The target was a Rap1a/Tai family immunity protein from Polynucleobacter, possibly a single domain of it: MNALYFLQSLRRAAFLFVASGAITTSALAQTPLPNSDASTAAFVALCQNRADVEAQNFCFGFGEGVYQAHVMQRGPNAKSTICVPKGMSRDTVLSEFLVWTQARPQYNGDYAAKTIIRFLSSRYPCAKTK

The starting design was an 82-residue minibinder: MSKYEEQEKQIKEKFEKYLGSKEKADELWEKIEKFIKEMRKTKSAEEAFAELAKEAFKFKNGLAGNLILAFAIILNKIEEEQ

Modelled complex:
């Protein structure tokens, strides 16, 4: 009842605004993909559609949100464990993520957010000589 | 202005594009804030974000991506204010 109910209420409110505002652009063309379990495989399959602007925007927002939530969980005084170089484009980061996960099919069943953090930690470690 | 204020502004601009007006974008932001504060009464910030991320995968469009980013930004603001 608690958090699932509130999530569903927000989801309804957010998408009712979309529907009433514009809708329909067949926003319904946004039906869930077959692999809608938030897995790494589902995220990769969606984000490989580099020409699909809506899919790319989802992938950029989702990845950035996952990163920001990770920073929050460390607390305000925690040391960074992920140090993305300044000037790195999010298109480059996404491209590297996709290549990295193709080489690591053992993560395909993991939650995408977990795999994203694993990638960022591995690819962009903070310098202090590992 | 804080780093969160600039991100909030940019996300609201994207909401405005999807919703057709600044008033609707501001209302959506306020509803998200209220929803997150309510979830945080019974869930950790990590748990709240994880549930929203799973819901966003059902829609897979730019609005859903911006909702997830808005969630993370608002969770950070709330934790900082505590």
């Amino acid at each position: 009842m608690n958090a699932l109910y509130f999530l569903q209420s927000l989801r309804r409110a957010a998408f009712l605004f979309v529907a009433s505002g514009a809708i329909t652009t067949s926003a319904l063309a946004q039906t869930p993909l077959p692999n809608s379990d938030a897995s790494t495989a589902a995220f990769v399959a969606l984000c490989q559609n580099r020409a699909d602007v809506e899919a790319q925007n989802f992938c950029f927002g989702f990845g950035e949100g996952v990163y920001q939530a990770h920073v929050m969980q460390r607390g305000p005084n925690a040391k960074s464990t992920i140090c993305v170089p300044k000037g790195m484009s999010r298109d480059t980061v996404l491209s590297e993520f996709l290549v990295w996960t193709q080489a690591r099919p053992q993560y395909n069943g993991d939650y995408a957010a977990k795999t994203i953090i694993r990638f960022l930690s591995s690819r962009y470690p903070c310098a202090k000589t590992k | 202005m804080s780093k969160y204020e600039e991100q909030e502004k940019q996300i609201k601009e994207k909401f405005e594009k999807y919703l057709g007006s600044k008033e609707k974008a501001d209302e959506l932001w306020e509803k998200i804030e209220k929803f997150i504060k309510e979830m945080r009464k019974t869930k950790s910030a990590e748990e709240a974000f994880a549930e929203l991320a799973k819901e966003a995968f059902k829609f897979k469009n730019g609005l859903a991506g911006n909702l997830i980013l808005a969630f993370a930004i608002i969770l950070n603001k709330i934790e900082e204010e505590q």

The site was a largely helical surface. Binder helices 3 and 4 covered the target's aromatic F43, F58 and F62 and continued across G65, A69 and M72, while binder Y18 and the backbone of binder G62 hydrogen-bonded to target E54. All structures and binding effects here were model predictions, and experiments might show otherwise.

## Candidate 1

Where E51A, I68V and F71Y were made, predicted affinity slipped. Binder I68 in helix 4 had rested against target F62, whereas the other positions contributed little contact. The variant could not be placed reliably on the target, so its new contacts were unknown.

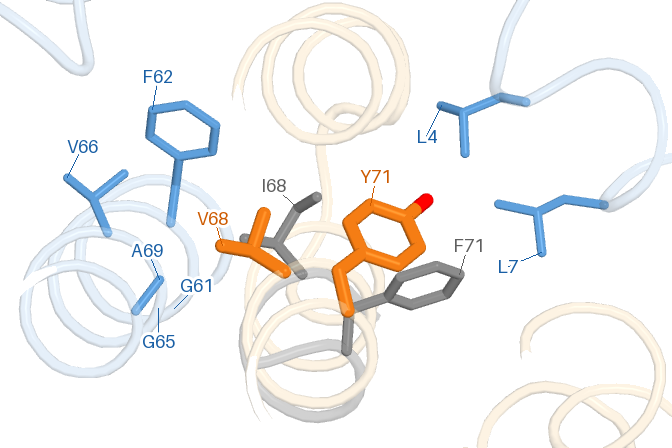
I68V and F71Y near target L7, F62 and V66, with old side chains gray, new ones orange and target residues blue. Here and below, any dashes link polar atoms that lie close in one sampled model; the text goes by what most predictions agree on, which may be fewer bonds.

## Candidate 2

The F57I, K60Y, L75F variant showed reduced predicted binding. Binder F57 in helix 3 had nestled among target A38, A42, F43, F58 and F62, while binder K60 met target L46 and binder L75 met target M72. Isoleucine may have filled the hydrophobic pocket poorly, but no dependable complex emerged.

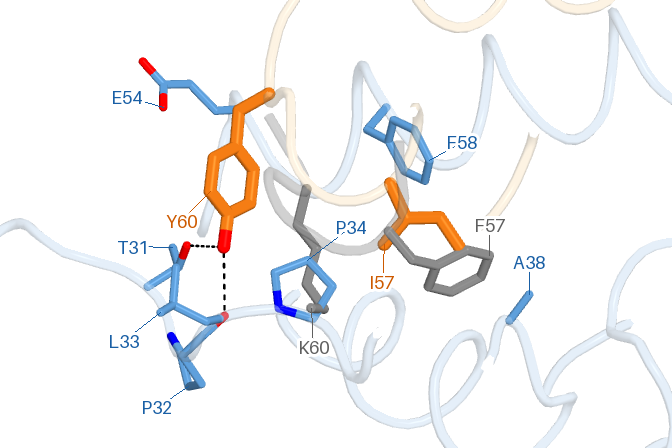
F57I and K60Y near target L33, A38 and F58.

## Candidate 3

Introduced into the running best, F35E, N61Q and G65V produced a predicted loss in binding. Binder F35 had touched target F6, and binder G65 lay close to target G61 and F62. The binding mode became uncertain, perhaps because valine needed room that glycine had not.

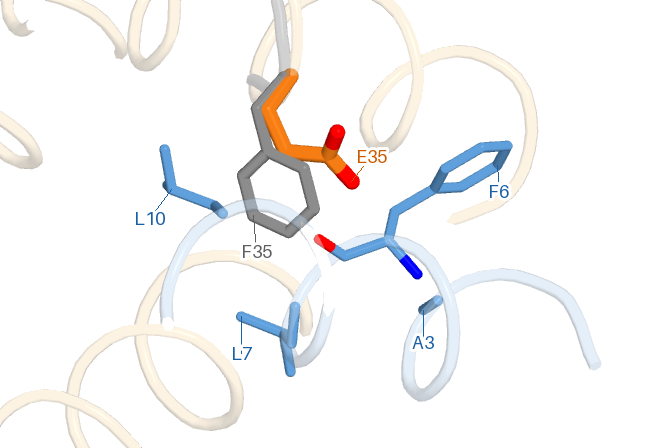
F35E near target F6, L7 and L10, with the variant laid onto the earlier pose.

## Candidate 4

With Q7F, F49L and F57Y, modelled affinity fell, and no clear docking emerged. Binder F49 had covered target G65, V66 and A69. Leucine offered less surface there, and tyrosine brought a hydroxyl to the nonpolar pocket around binder position 57; either might have contributed.

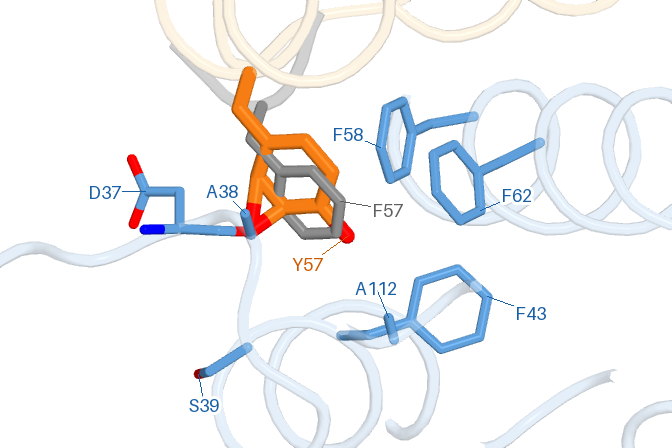
F57Y near target A38, F43, F58 and F62.

## Candidate 5

The A53V, L63Q, G65P variant was predicted to bind less well and lacked a trustworthy placement. Binder A53 had met target F62, and binder L63 had grazed target E54. Proline at binder position 65 could have crowded the target or distorted helix 4.

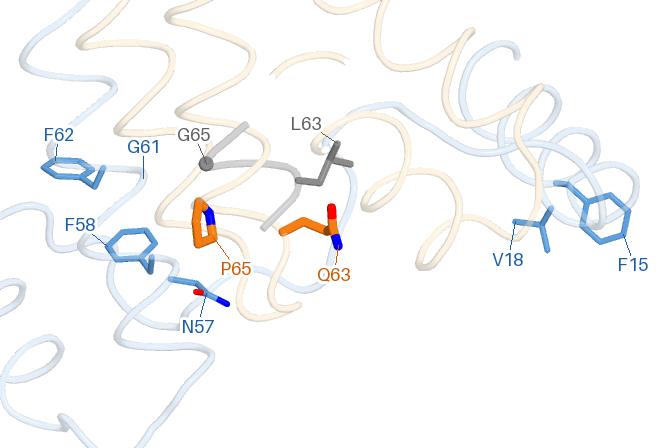
G65P and L63Q near target N57, F58, G61 and F62.

## Candidate 6

In the running best, L28E and A53M produced a computed loss in binding. One replacement put a charge where the binder had brushed target F17, and the other lengthened a side chain facing target F62. With the complex unresolved, the cause stayed open.

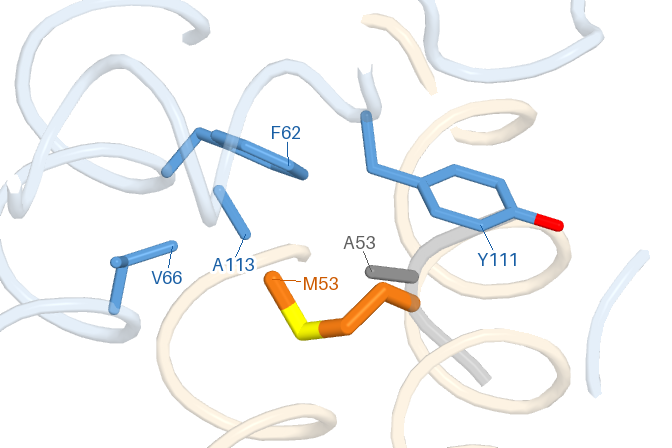
A53M near target F62, V66 and Y111.

## Candidate 7

Where E27A, L28Y and N61Q were made, expected affinity dropped, and the binder's position became doubtful. Binder E27 had no lasting target contact, L28 little, and loop residue N61 only skimmed target E54 and F58. These sparse contacts did not explain the result.

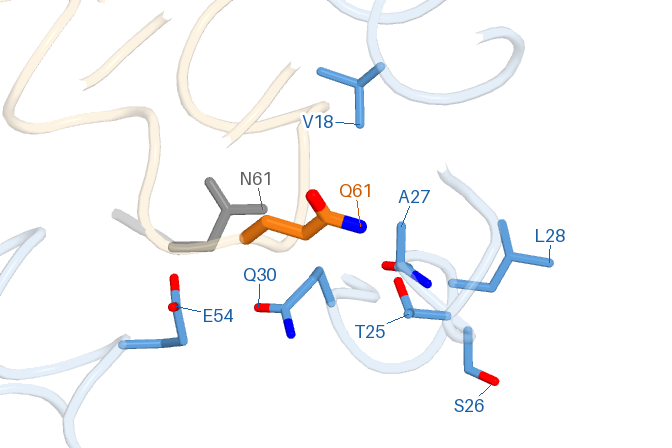
N61Q near target S26 and E54, with the variant laid onto the earlier pose.

## Candidate 8

The F49K, A53L variant showed essentially unchanged predicted binding. Lysine gave up phenylalanine's contacts with target G65, V66 and A69, and leucine only grazed target F62. The binder shifted, losing its backbone hydrogen bond to target E54, but its I68 and I73 reached target V66 and M72, possibly compensating. The starting design remained the running best.

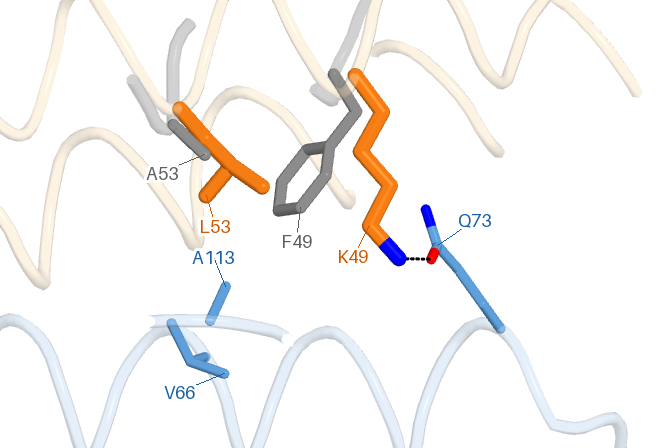
F49K and A53L near target V66, Q73 and A113, with the old binder laid onto the new pose.

## Candidate 9

Introduced together, Y18E, E27N and E46F produced a predicted loss in binding, with no settled complex. Binder Y18 had hydrogen-bonded to target E54, and binder E46 had lain against target Q73. Glutamate at position 18 may have been repelled by its acidic former partner.

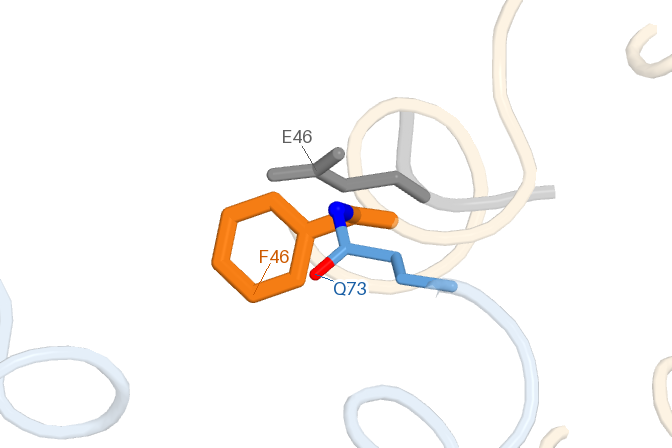
E46F beside target Q73.

## Candidate 10

Where L19M, F49P and E51D were made, modelled affinity declined, and docking was inconclusive. Binder L19 had touched target F17, and binder E51 had brushed target A3. Proline removed the ring covering target G65 and V66 and may also have bent binder helix 3.

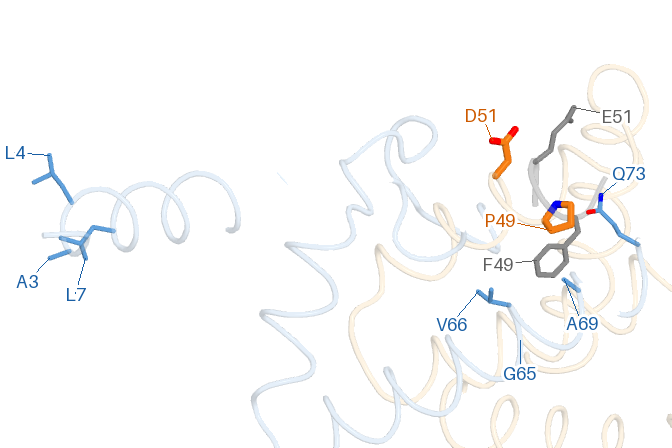
F49P and E51D near target A3, G65, V66 and A69.

## Candidate 11

The I68M, L69Y, L75V variant showed about the same predicted binding. Methionine and valine kept their contacts with target F62 and M72, respectively. Tyrosine stayed against target E64, traded target G65 for G61 and hydrogen-bonded to target R90. However, binder A72 and I73 lost contacts as the pose moved, perhaps offsetting that bond. These replacements were not kept.

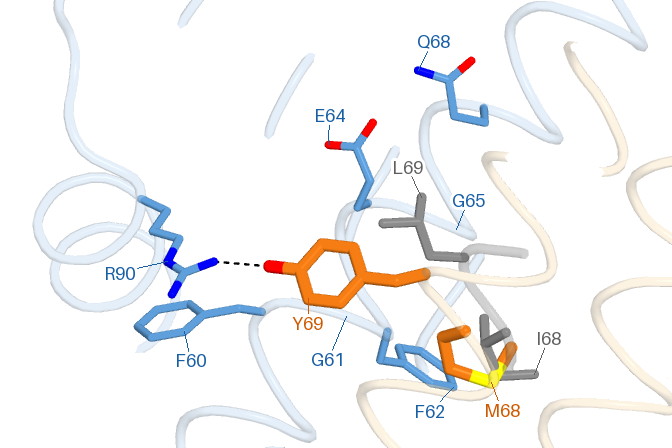
L69Y and I68M near target F62, E64 and R90.

## Candidate 12

Added to the running best, L19E and K31H produced no net change in computed binding. Binder position 19 left target F17, while histidine settled against target L7. In the shifted pose, binder helix 2 gained contacts with target A3, L7 and R11, but those with target Q68 and Q73 were lost. The apparently even exchange was not adopted.

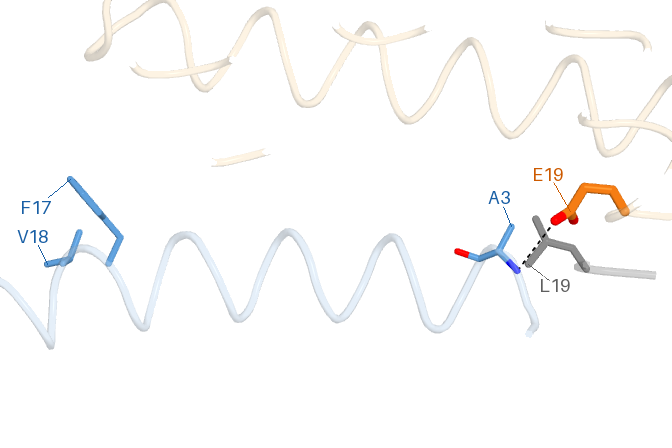
L19E near target A3, F17 and V18.

## Candidate 13

With F35M, E55W and K60F, predicted affinity slipped, leaving no credible arrangement of the pair. Binder F35 had met target F6, and binder E55 had no regular partner. Phenylalanine may have suited the loop less well than flexible K60, which had lain against target L33 and L46.

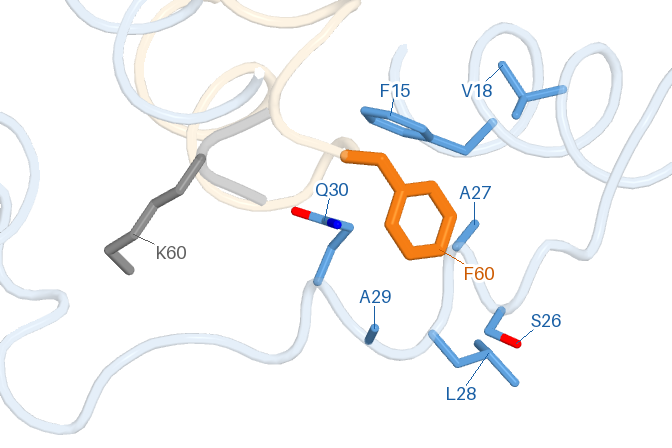
K60F near target S26, L28 and Q30, with the variant laid onto the earlier pose.

## Candidate 14

The F35E, K58Q variant showed greatly improved predicted binding and became the running best. Binder position 35 in helix 2 moved from target F6 to R11, while position 58 had no persistent contact before or after. As the pose shifted, binder F71 gained target F15 and binder A53 left target F62.

Pairing glutamate with arginine plausibly helped, as could removing lysine's positive charge. Neither replacement was isolated, and F35E had fared worse with different companions in candidate 3.

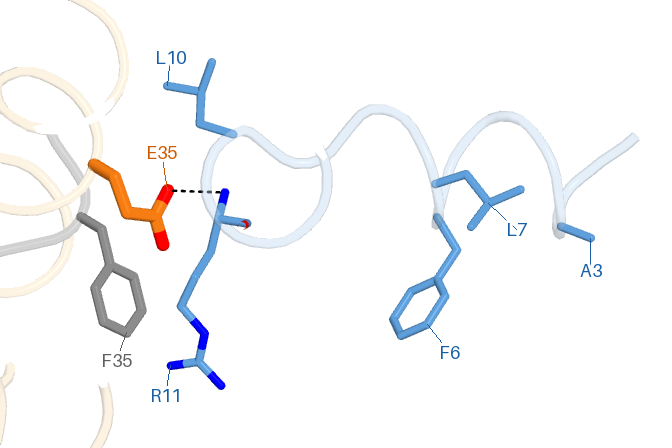
F35E near target F6, L7 and R11.

## Candidate 15

Introduced into the new running best, M39L and E51D produced a large predicted loss in binding. Neither position consistently touched the target before or after, yet the binder moved and its F71 lost target F15. The effect was presumably indirect, perhaps through the binder's own helix packing.

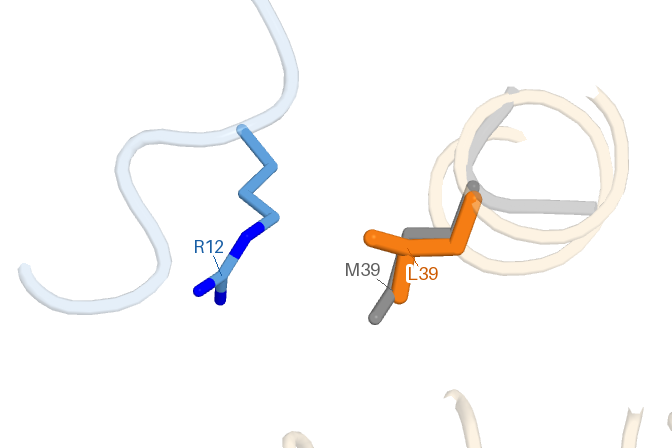
M39L near target R12, with the old binder laid onto the new pose.

## Candidate 16

Where K34L, M39D and K60V were made, expected affinity fell sharply, and no reliable complex formed. Of these binder residues, only K60 had a steady partner, target L46. Valine may have fallen short of it, or aspartate may have destabilized helix 2.

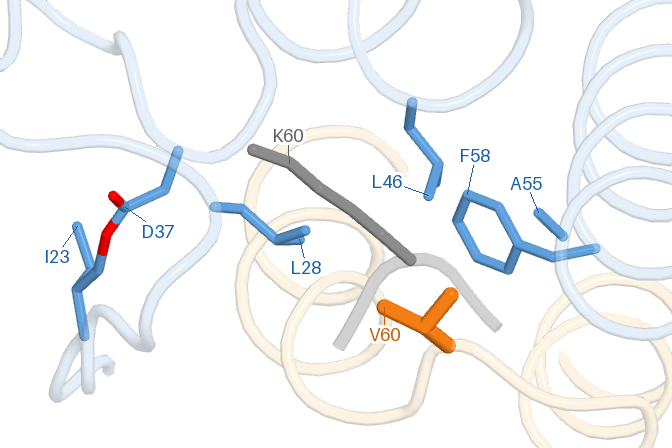
K60V near target L46, A55 and F58.

## Candidate 17

The F59W, L63F, I68V variant showed improved predicted binding and became the running best. Binder position 59 moved from target A19 to S26, and position 63 from target V18 to I23. Valine kept target F62 but released F58. Binder A50 gained target Y111, while binder Y18 lost its hydrogen bond to target E54.

The larger rings may have fitted the target's I23–S26 stretch better. I68V had also appeared in the weaker candidate 1, so its own contribution was unclear.

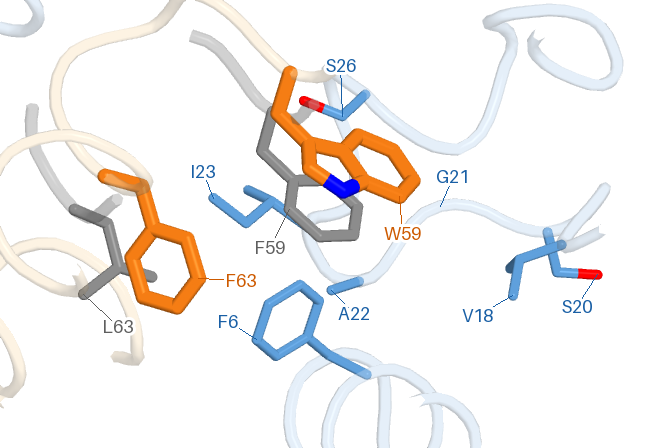
F59W and L63F near target V18, I23 and S26.

## Candidate 18

In this running best, Y4M and N61F produced a large computed loss in binding, with the docking left uncertain. Binder Y4 had only brushed target M72, and binder N61 target E54 and F58. Asparagine may have supported the loop's shape in a way that phenylalanine, and earlier glutamine, could not.

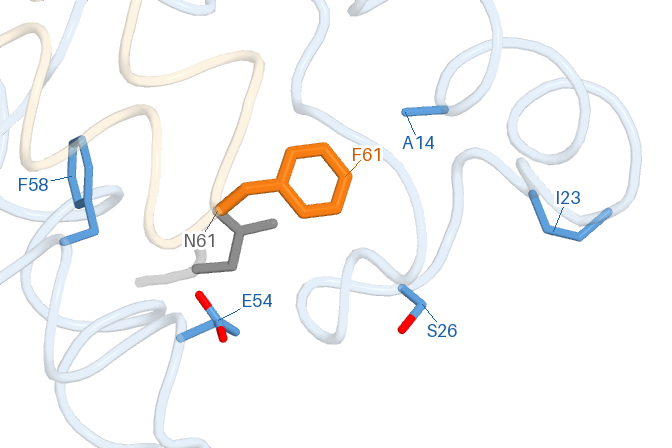
N61F near target I23, E54 and F58.

## Candidate 19

Where F57S, L67I and N76E were made, predicted affinity dropped steeply, and the binder could not be positioned with confidence. Binder L67 had no regular target contact. Serine was probably too small for the pocket lined by target F43, F58 and F62, and glutamate could not donate the hydrogen bond that binder N76 had made to the backbone of target Q68.

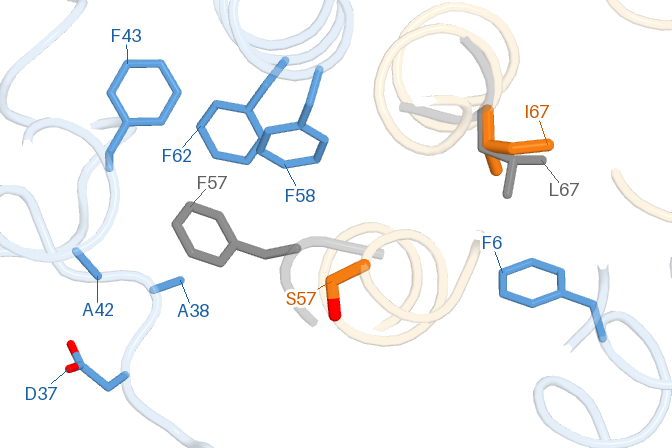
F57S and L67I near target F43, F58 and F62, with the variant laid onto the earlier pose.

## What the predictions favored

Candidate 17 was the best overall, carrying F35E, K58Q, F59W, L63F and I68V. Its interface was modelled with confidence, and its predicted binding was far better than the starting design's: MSKYEEQEKQIKEKFEKYLGSKEKADELWEKIEKEIKEMRKTKSAEEAFAELAKEAFQWKNGFAGNLVLAFAIILNKIEEEQ

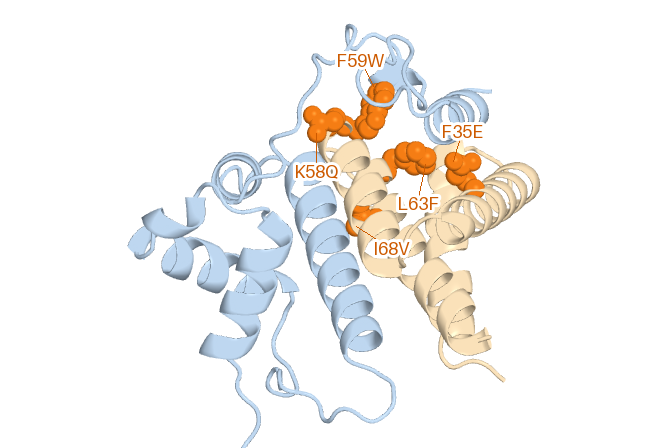
The whole final complex, with the target pale blue, the binder pale orange and side chains differing from the start as orange spheres.

The predictions favored a hydrophobic center, with binder F57 among target F43, F58 and F62, and small nonpolar A64 and V68 alongside. Binder F49 covered target G65, V66 and A69, though one variant did about as well without it. Aromatic side chains at binder positions 59 and 63 reached target S26 and I23, and binder K60 lay against target L46.

Around this center, the favored design matched polar partners. Binder E35 formed a salt bridge with target R11, binder Q58 hydrogen-bonded to target N35, the backbone of binder G62 to target E54, and binder N76 to the backbone of target Q68.

Because replacements always came in groups, the cautions were inferences. The predictions argued against proline in the binder's contact helices, bulk at its G65, and replacing its F57, K60 or N61. Even binder M39 and E51, with little or no target contact, appeared best left alone.